# Nanobody mutations against Vibrio ThiS

The target is the sulfur carrier protein ThiS from Vibrio: MSTLKITFNGEPISISDEMTLVDLLENKKIELVGIAIAVNQEVQTKTMWSDTRLKAGDDVVVFRAIAGG

The starting nanobody, numbered sequentially along its chain: DVQLQESGGGSVQAGGSLTLSCTASGLDASKYAMGWYRQAPGKERELIATIVNPRLAMYKDSVQGRFIITRDNTGDNTKSTVTLQMNRLKPEDTAVYYCNTERLGTGTDTWGQGTRVTVSS

A model of the two together, with the target as the first chain:
């Protein structure tokens, strides 16, 4: 098992190379309702959160979702 | 403390354009999302555009394709200026527009004083 260095909300962190986005959010105790996630400036749909693996150097941002239009 | 300076706004006829500007200081810009909310008379304040960094912007469906948000940070990230270009304005866009910063992670908000936009038919 290896670790990766990524940026999370502007902070450098180390994570397991096996973590998905949902694993990372759970590890950070972030509530999943009302948020959006982008990796390298690309918004990830909720169906992608459990399937997305992160890579070294990824830039992950969690921010407020825009309510439906 | 985060400080916001808003400018722009005013009155325009339907079909016209306006540009809003907001400069944030007293922050590390890499750690904040910025954007605009608006509040029409009798309605709740609603998030209409957000920009997390210069390449990542999102819009409410009602303004998608008409409004363009852009963001420029100073090289040291101590100031961030966002611009909202509002095109093909409609009377239903009439509202007070508030610049906003959101601290990433915590969701803590800082609000501008509000800028009135009036679109007449």
């Amino acid at each position: 098992m290896s670790t990766l260095k990524i940026t999370f909300n502007g902070e450098p962190i180390s994570i397991s190379d096996e973590m998905t986005l949902v694993d990372l959010l759970e590890n950070k105790k972030i509530e999943l309702v009302g948020i959006a996630i982008a990796v390298n400036q690309e918004v990830q749909t909720k169906t992608m959160w459990s399937d997305t693996r992160l890579k070294a150097g990824d830039d992950v941002v969690v921010f407020r979702a825009i309510a439906g239009g | 403390d985060v400080q916001l300076q808003e400018s722009g706004g005013g009155s325009v006829q339907a079909g016209g354009s306006l540009t809003l500007s907001c400069t944030a200081s007293g922050l590390d810009a890499s750690k904040y999302a910025m954007g605009w909310y608006r509040q029409a008379p009798g309605k709740e304040r609603e998030l209409i555009a957000t920009i997390v960094n210069p390449r990542l912007a999102m819009y409410k469906d009602s303004v998608q394709g008409r409004f363009i948000i852009t963001r420029d940070n100073t090289g040291d990230n101590t100031k961030s200026t966002v611009t909202l270009q509002m095109n093909r304005l409609k009377p239903e866009d009439t509202a007070v527009y508030y610049c906003n910063t959101e601290r990433l992670g915590t969701g803590t908000d800082t609000w501008g004083q509000g800028t009135r936009v009036t679109v007449s038919s």

All structures and effects on binding described here are computational predictions, not measurements.

## Val52Pro

Against the target, Val52Pro in CDR2 makes for a better predicted binder and becomes the working design. Valine touches target Val61 and Phe63, whereas proline keeps only Phe63, and binder Leu56 loses target Ala38. These losses do not explain the gain, but proline may stiffen the loop in a useful shape.

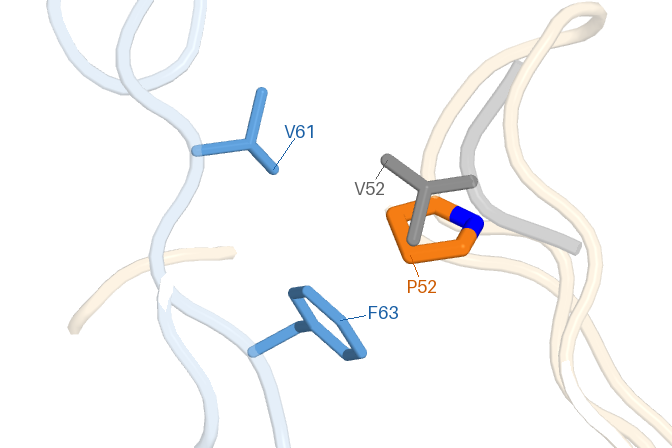
Val52Pro beside target Val61 and Phe63, with the old side chain gray, the new one orange and target residues blue. These views use one predicted model apiece and draw its polar contacts as dashes; some don't hold up in repeat predictions, and the text doesn't count them.

## Thr50Ala and Gly105Lys

According to the prediction, the variant with Thr50Ala and Gly105Lys binds far worse than the working design, and it has no reliable bound pose. In CDR2, Thr50 rests against target Phe63 and Ile66, while Gly105 in CDR3 skims target Asn9, Ile30 and Val62. Alanine may leave a hydrophobic gap, or lysine may crowd the interface.

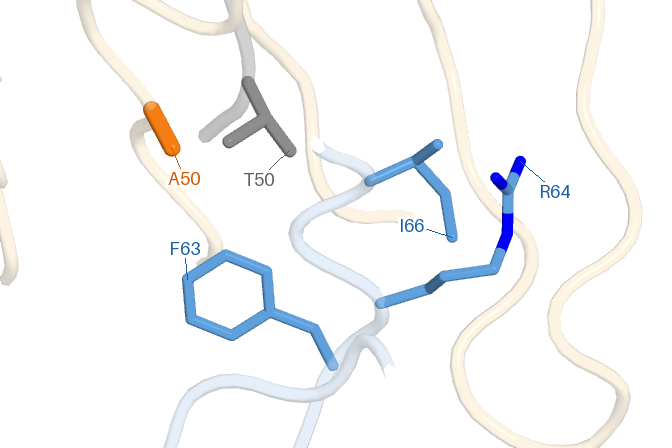
Thr50Ala with target Phe63, Arg64 and Ile66.

## Leu56Tyr

Here Leu56Tyr in CDR2 is examined, and predicted binding is greatly diminished. Leucine meets target Gln41 and Phe63. Tyrosine keeps both and adds target Ala38 and Val43, while binder Pro52 reaches target Val61. The broader contact does not account for the result, though the larger ring or its hydroxyl may be hard to accommodate.

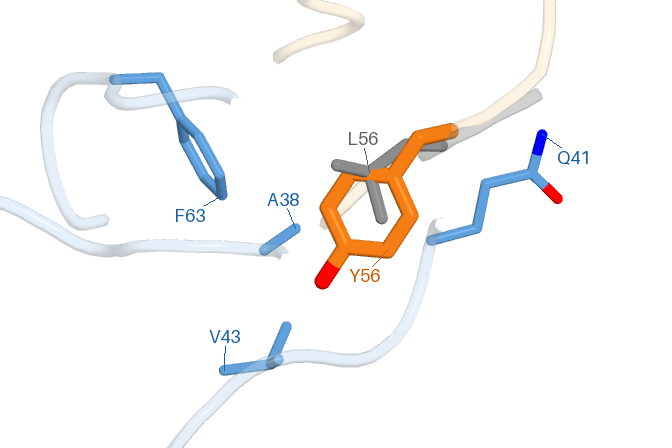
Leu56Tyr with target Ala38, Gln41, Val43 and Phe63.

## Glu102Ile and Leu104Trp

After Glu102Ile and Leu104Trp in CDR3, modelled binding deteriorates sharply. Glu102 lies against target Arg64 and hydrogen-bonds to its backbone, a bond that an isoleucine side chain cannot make. Tryptophan keeps leucine's contacts with target Asn9 and Phe63 but exchanges Val61 for Val62. Binder Gly107 also loses its hydrogen bond to Arg64, so a looser hold on that arginine is a plausible cause.

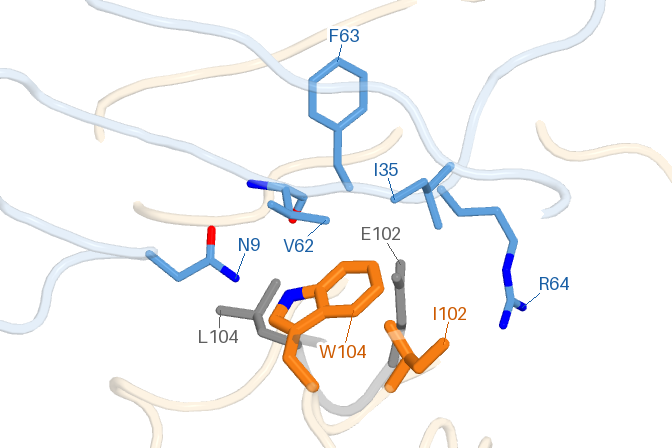
Glu102Ile and Leu104Trp with target Asn9, Val62, Phe63 and Arg64, the old binder overlaid on the new pose.

## Leu56Asp and Asp109Gln

Together, Leu56Asp and Asp109Gln make for a far worse predicted binder, with no dependable placement on the target. The first puts a charge where leucine covers target Phe63. The second removes the CDR3 charge that forms a salt bridge with target Arg64. Either could be responsible.

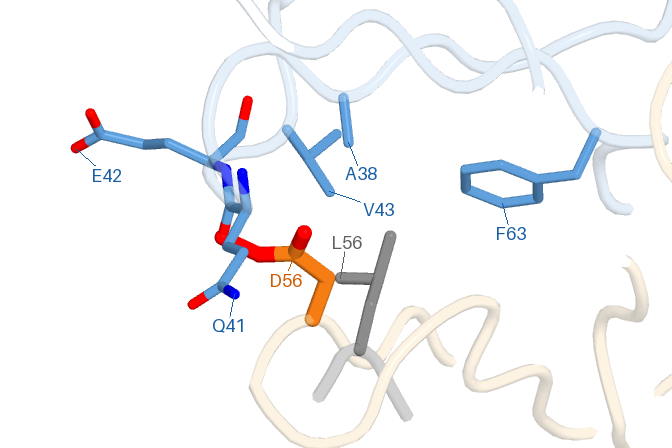
Leu56Asp with target Ala38, Gln41, Glu42, Val43 and Phe63.

## Arg55Leu and Gly105Ile

The variant with Arg55Leu and Gly105Ile is predicted to bind worse than the working design. In CDR2, leucine preserves arginine's contact with target Gln41 but forfeits its salt bridge to target Asp59. Ile105 only grazes target Asn9 and Glu11, and binder Leu104 loses target Val61. The added hydrophobic surface seems to earn little in return.

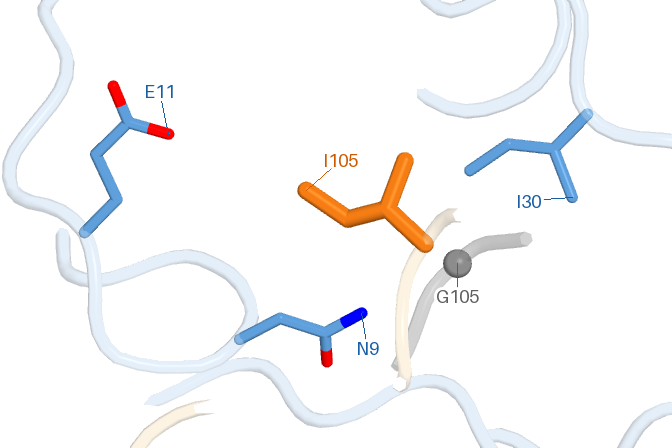
Gly105Ile with target Asn9, Glu11 and Ile30.

## Thr50Ser and Leu104Tyr

Here Thr50Ser and Leu104Tyr are examined, and computed binding is diminished. Serine, which lacks threonine's methyl group, retains target Ile66, and tyrosine retains target Asn9 and Val61, but both lose target Phe63. Although binder Glu102 now touches that ring, it may be a poor substitute for nonpolar cover.

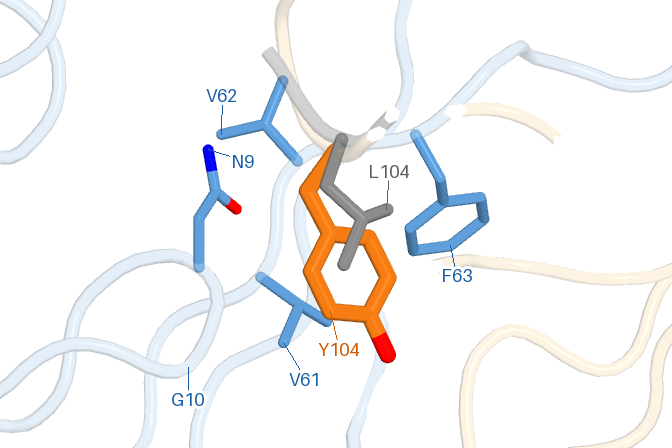
Leu104Tyr with target Asn9, Val61 and Phe63.

## Tyr59Gly

After Tyr59Gly in CDR2, predicted binding deteriorates severely, and no trustworthy pose emerges. Tyr59 only brushes target Ile66, too little to explain the loss. Its ring may instead support the nanobody's own structure, which a flexible glycine could loosen.

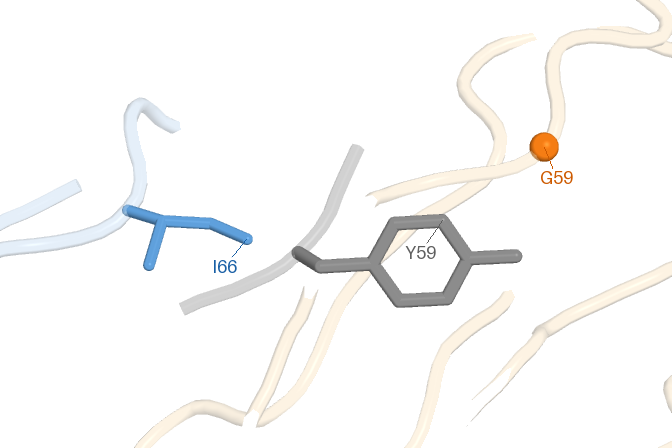
Tyr59Gly with target Ile66, the variant overlaid on the earlier design's pose.

## Asn100Phe

Against the target, Asn100Phe in CDR3 makes for a worse predicted binder. Asparagine lightly touches target Arg64, while phenylalanine finds no lasting contact. So small a contact change explains little, but the ring may disturb neighboring binder residues.

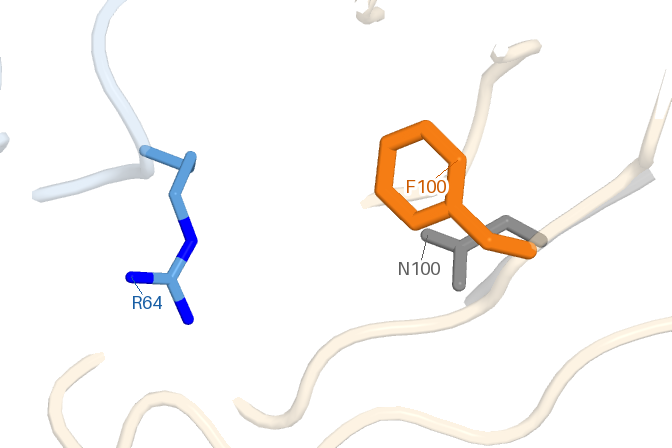
Asn100Phe with target Arg64.

## Glu102Asp and Leu104Gly

According to the prediction, the variant with Glu102Asp and Leu104Gly binds worse than the working design. Aspartate keeps the hydrogen bond to the backbone of target Arg64 and adds a salt bridge, but binder Tyr37 and Gly107 lose their hydrogen bonds to that residue. Glycine gives up leucine's packing against target Asn9, Val61 and Phe63. These losses appear to outweigh the new charge pair.

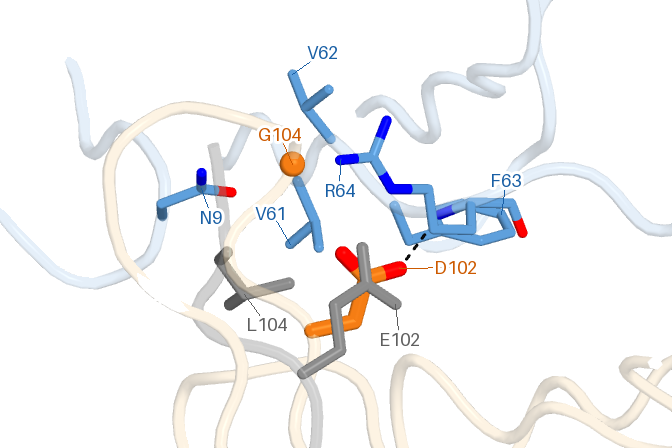
Glu102Asp and Leu104Gly with target Asn9, Val61, Phe63 and Arg64.

## Tyr59Asp and Gly107Ser

Here Tyr59Asp and Gly107Ser are examined. Predicted binding is much diminished, and the bound arrangement is uncertain. Gly107 in CDR3 bonds to target Arg64 through its backbone, perhaps in a conformation that serine disfavors. However, losing the Tyr59 ring could suffice, as Tyr59Gly suggests.

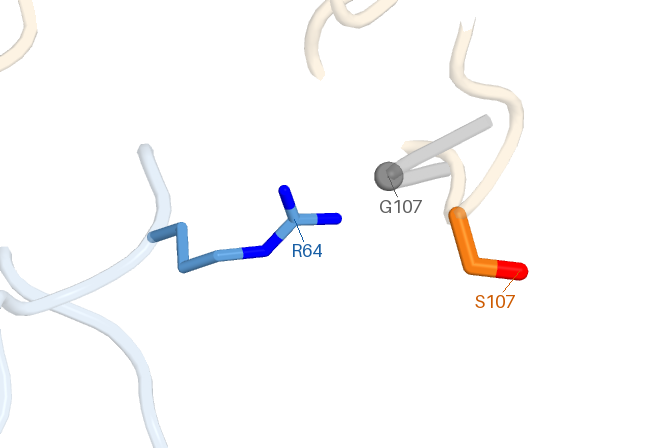
Gly107Ser with target Arg64, the variant overlaid on the earlier design's pose.

## Pro52Leu and Tyr59Ile

After Pro52Leu and Tyr59Ile, computed binding deteriorates steeply. Leu52 adds target Val61 to proline's contact with Phe63, and Ile59, like tyrosine, only skims target Ile66. Nearby, binder Leu56 trades target Phe63 for Ala38, and binder Met58 loses target Val43. Either mutation may alter how CDR2 presents its side chains.

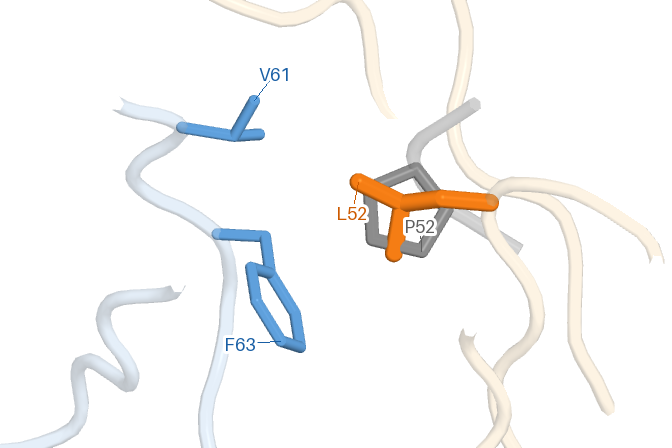
Pro52Leu with target Val61 and Phe63.

## Met58Trp and Leu104Gln

Met58Trp and Leu104Gln make for a much worse predicted binder. In CDR2, tryptophan keeps target Phe63 but swaps Val43 for Ala65, while polar Gln104 makes only glancing contacts where leucine fitted closely. Binder Thr50 and Arg55 lose target Ile66 and Gln41, respectively, suggesting that the pair shifts the wider interface.

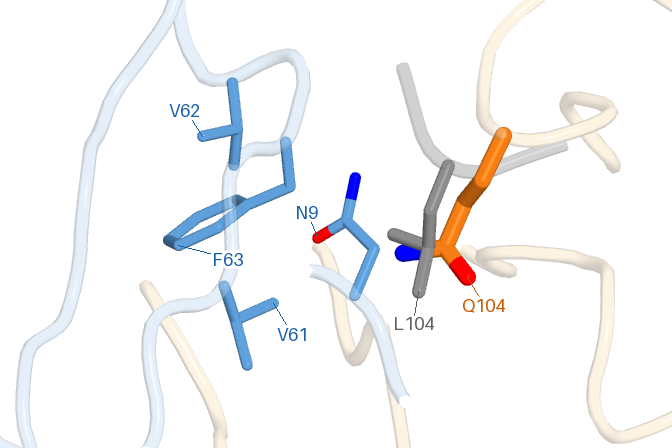
Leu104Gln with target Asn9, Val61, Val62 and Phe63.

## Leu104Ser

The Leu104Ser variant is predicted to bind worse than the working design. Serine stays against target Asn9 and gains a backbone hydrogen bond to it, but loses target Val61 and Phe63. As the only mutation here, it suggests that leucine's nonpolar bulk is worth more than the added bond.

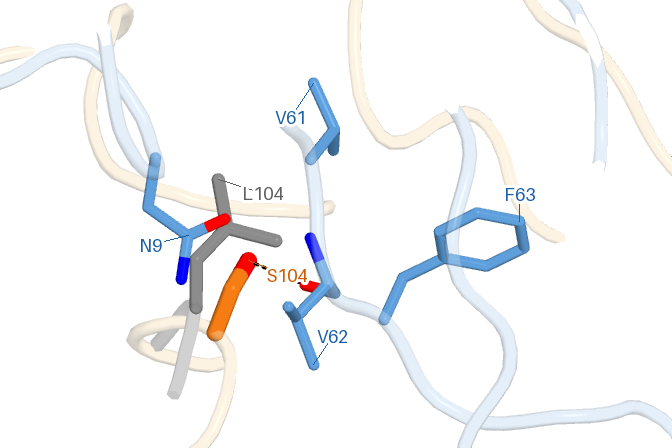
Leu104Ser with target Asn9, Val61, Val62 and Phe63.

## Lys31Arg

Here Lys31Arg in CDR1 is examined. Predicted binding is essentially unaffected, and the mutation is not kept. In the working design, lysine only brushes target Asn9, Gly10 and Glu11, while arginine settles against the latter two. Both offer a positive charge near Glu11, which may make them interchangeable.

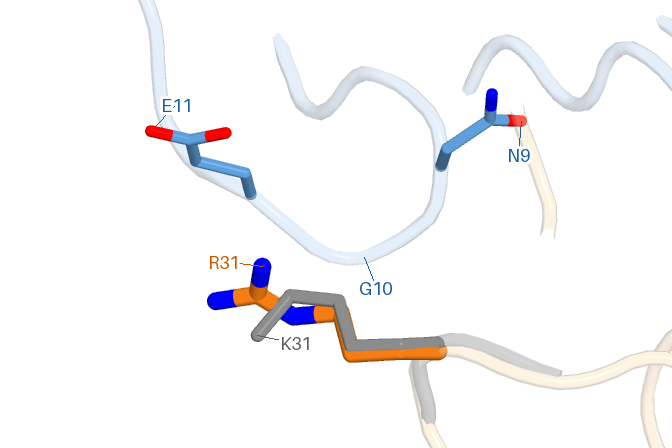
Lys31Arg with target Asn9, Gly10 and Glu11.

## Ser30Arg and Met58Ile

After Ser30Arg and Met58Ile, modelled binding improves, and both enter the working design. In CDR1, Arg30 grazes target Asn9 and Gly10 just as serine does. Ile58 keeps target Phe63 and exchanges Val43 for Ile66, while binder Glu102 also gains Phe63. A compact, branched side chain may suit this hydrophobic patch, although neither mutation is tested alone.

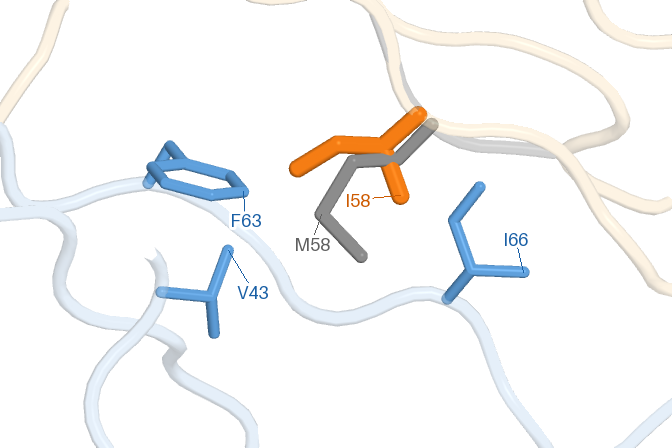
Met58Ile with target Val43, Phe63 and Ile66.

## Asn53Thr and Pro54Glu

Against the target, Asn53Thr and Pro54Glu in CDR2 make for a better predicted binder, and both are carried forward. Asn53 only skims target Asp59 and Val61, whereas threonine sits against Val61, plausibly helped by its methyl group. Position 54 has no persistent target contact before or after. Binder Leu104 loses target Phe63, but binder Gly105 gains a backbone-to-backbone hydrogen bond with target Val62. The benefit cannot be assigned to either mutation alone.

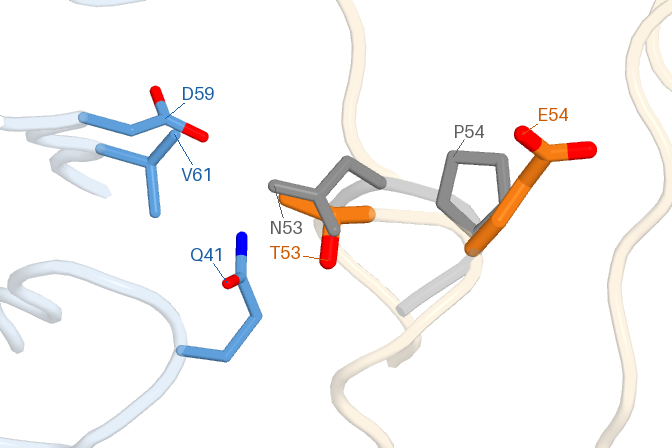
Asn53Thr and Pro54Glu with target Gln41, Asp59 and Val61.

## Arg103Ile and Leu104Asn

According to the prediction, the variant with Arg103Ile and Leu104Asn in CDR3 binds far worse than the working design. Isoleucine loses arginine's faint contact with target Glu11, and asparagine loosens leucine's contact with target Asn9. The bond between binder Gly105 and target Val62 disappears, and binder Arg55 and Leu56 lose target Gln41 and Phe63, respectively. The disruption seems to spread across both loops.

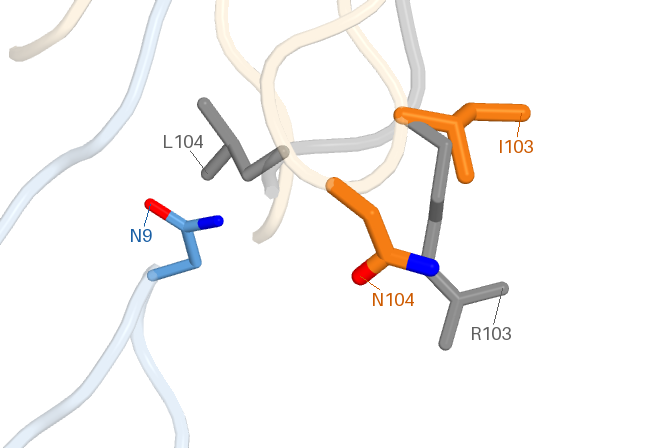
Arg103Ile and Leu104Asn with target Asn9, the old binder overlaid on the new pose.

## The resulting design

The best design carries Ser30Arg, Val52Pro, Asn53Thr, Pro54Glu and Met58Ile. It is predicted to bind far better than the starting nanobody, through a confidently modelled interface.

Its sequence: DVQLQESGGGSVQAGGSLTLSCTASGLDARKYAMGWYRQAPGKERELIATIPTERLAIYKDSVQGRFIITRDNTGDNTKSTVTLQMNRLKPEDTAVYYCNTERLGTGTDTWGQGTRVTVSS

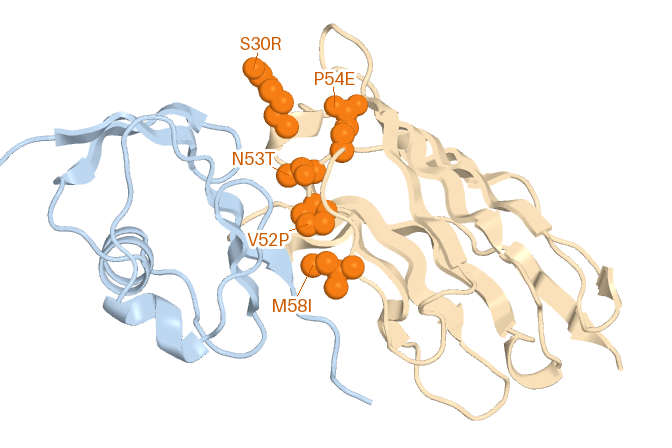
The final complex, with the target pale blue, the binder pale orange and side chains that differ from the start as orange spheres.

## What ThiS wants from a binder

The predictions favor modestly sized, largely nonpolar side chains over target Val61, Phe63 and Ile66. Binder Thr50, Pro52, Thr53, Leu56 and Ile58 supply this cover, joined at Ile66 by framework Leu47 and Lys60. They also favor a polar network around target Arg64, with hydrogen bonds from binder Tyr37, Glu102 and the Gly107 backbone, plus a salt bridge from Asp109.

Elsewhere on the binder, leucine is preferred at position 104, even though its only close partner in the final model is target Asn9. Gly105 pairs with the target backbone, Tyr59 appears to give structural support, and either lysine or arginine suits position 31 near target Glu11.

The predictions disfavor tyrosine at binder position 56, phenylalanine at 100, glycine at 59 and serine at 104. Paired mutations also caution against shrinking Thr50, enlarging Gly105 or Gly107, and removing the acids around target Arg64. An extra contact does not by itself mean better predicted binding.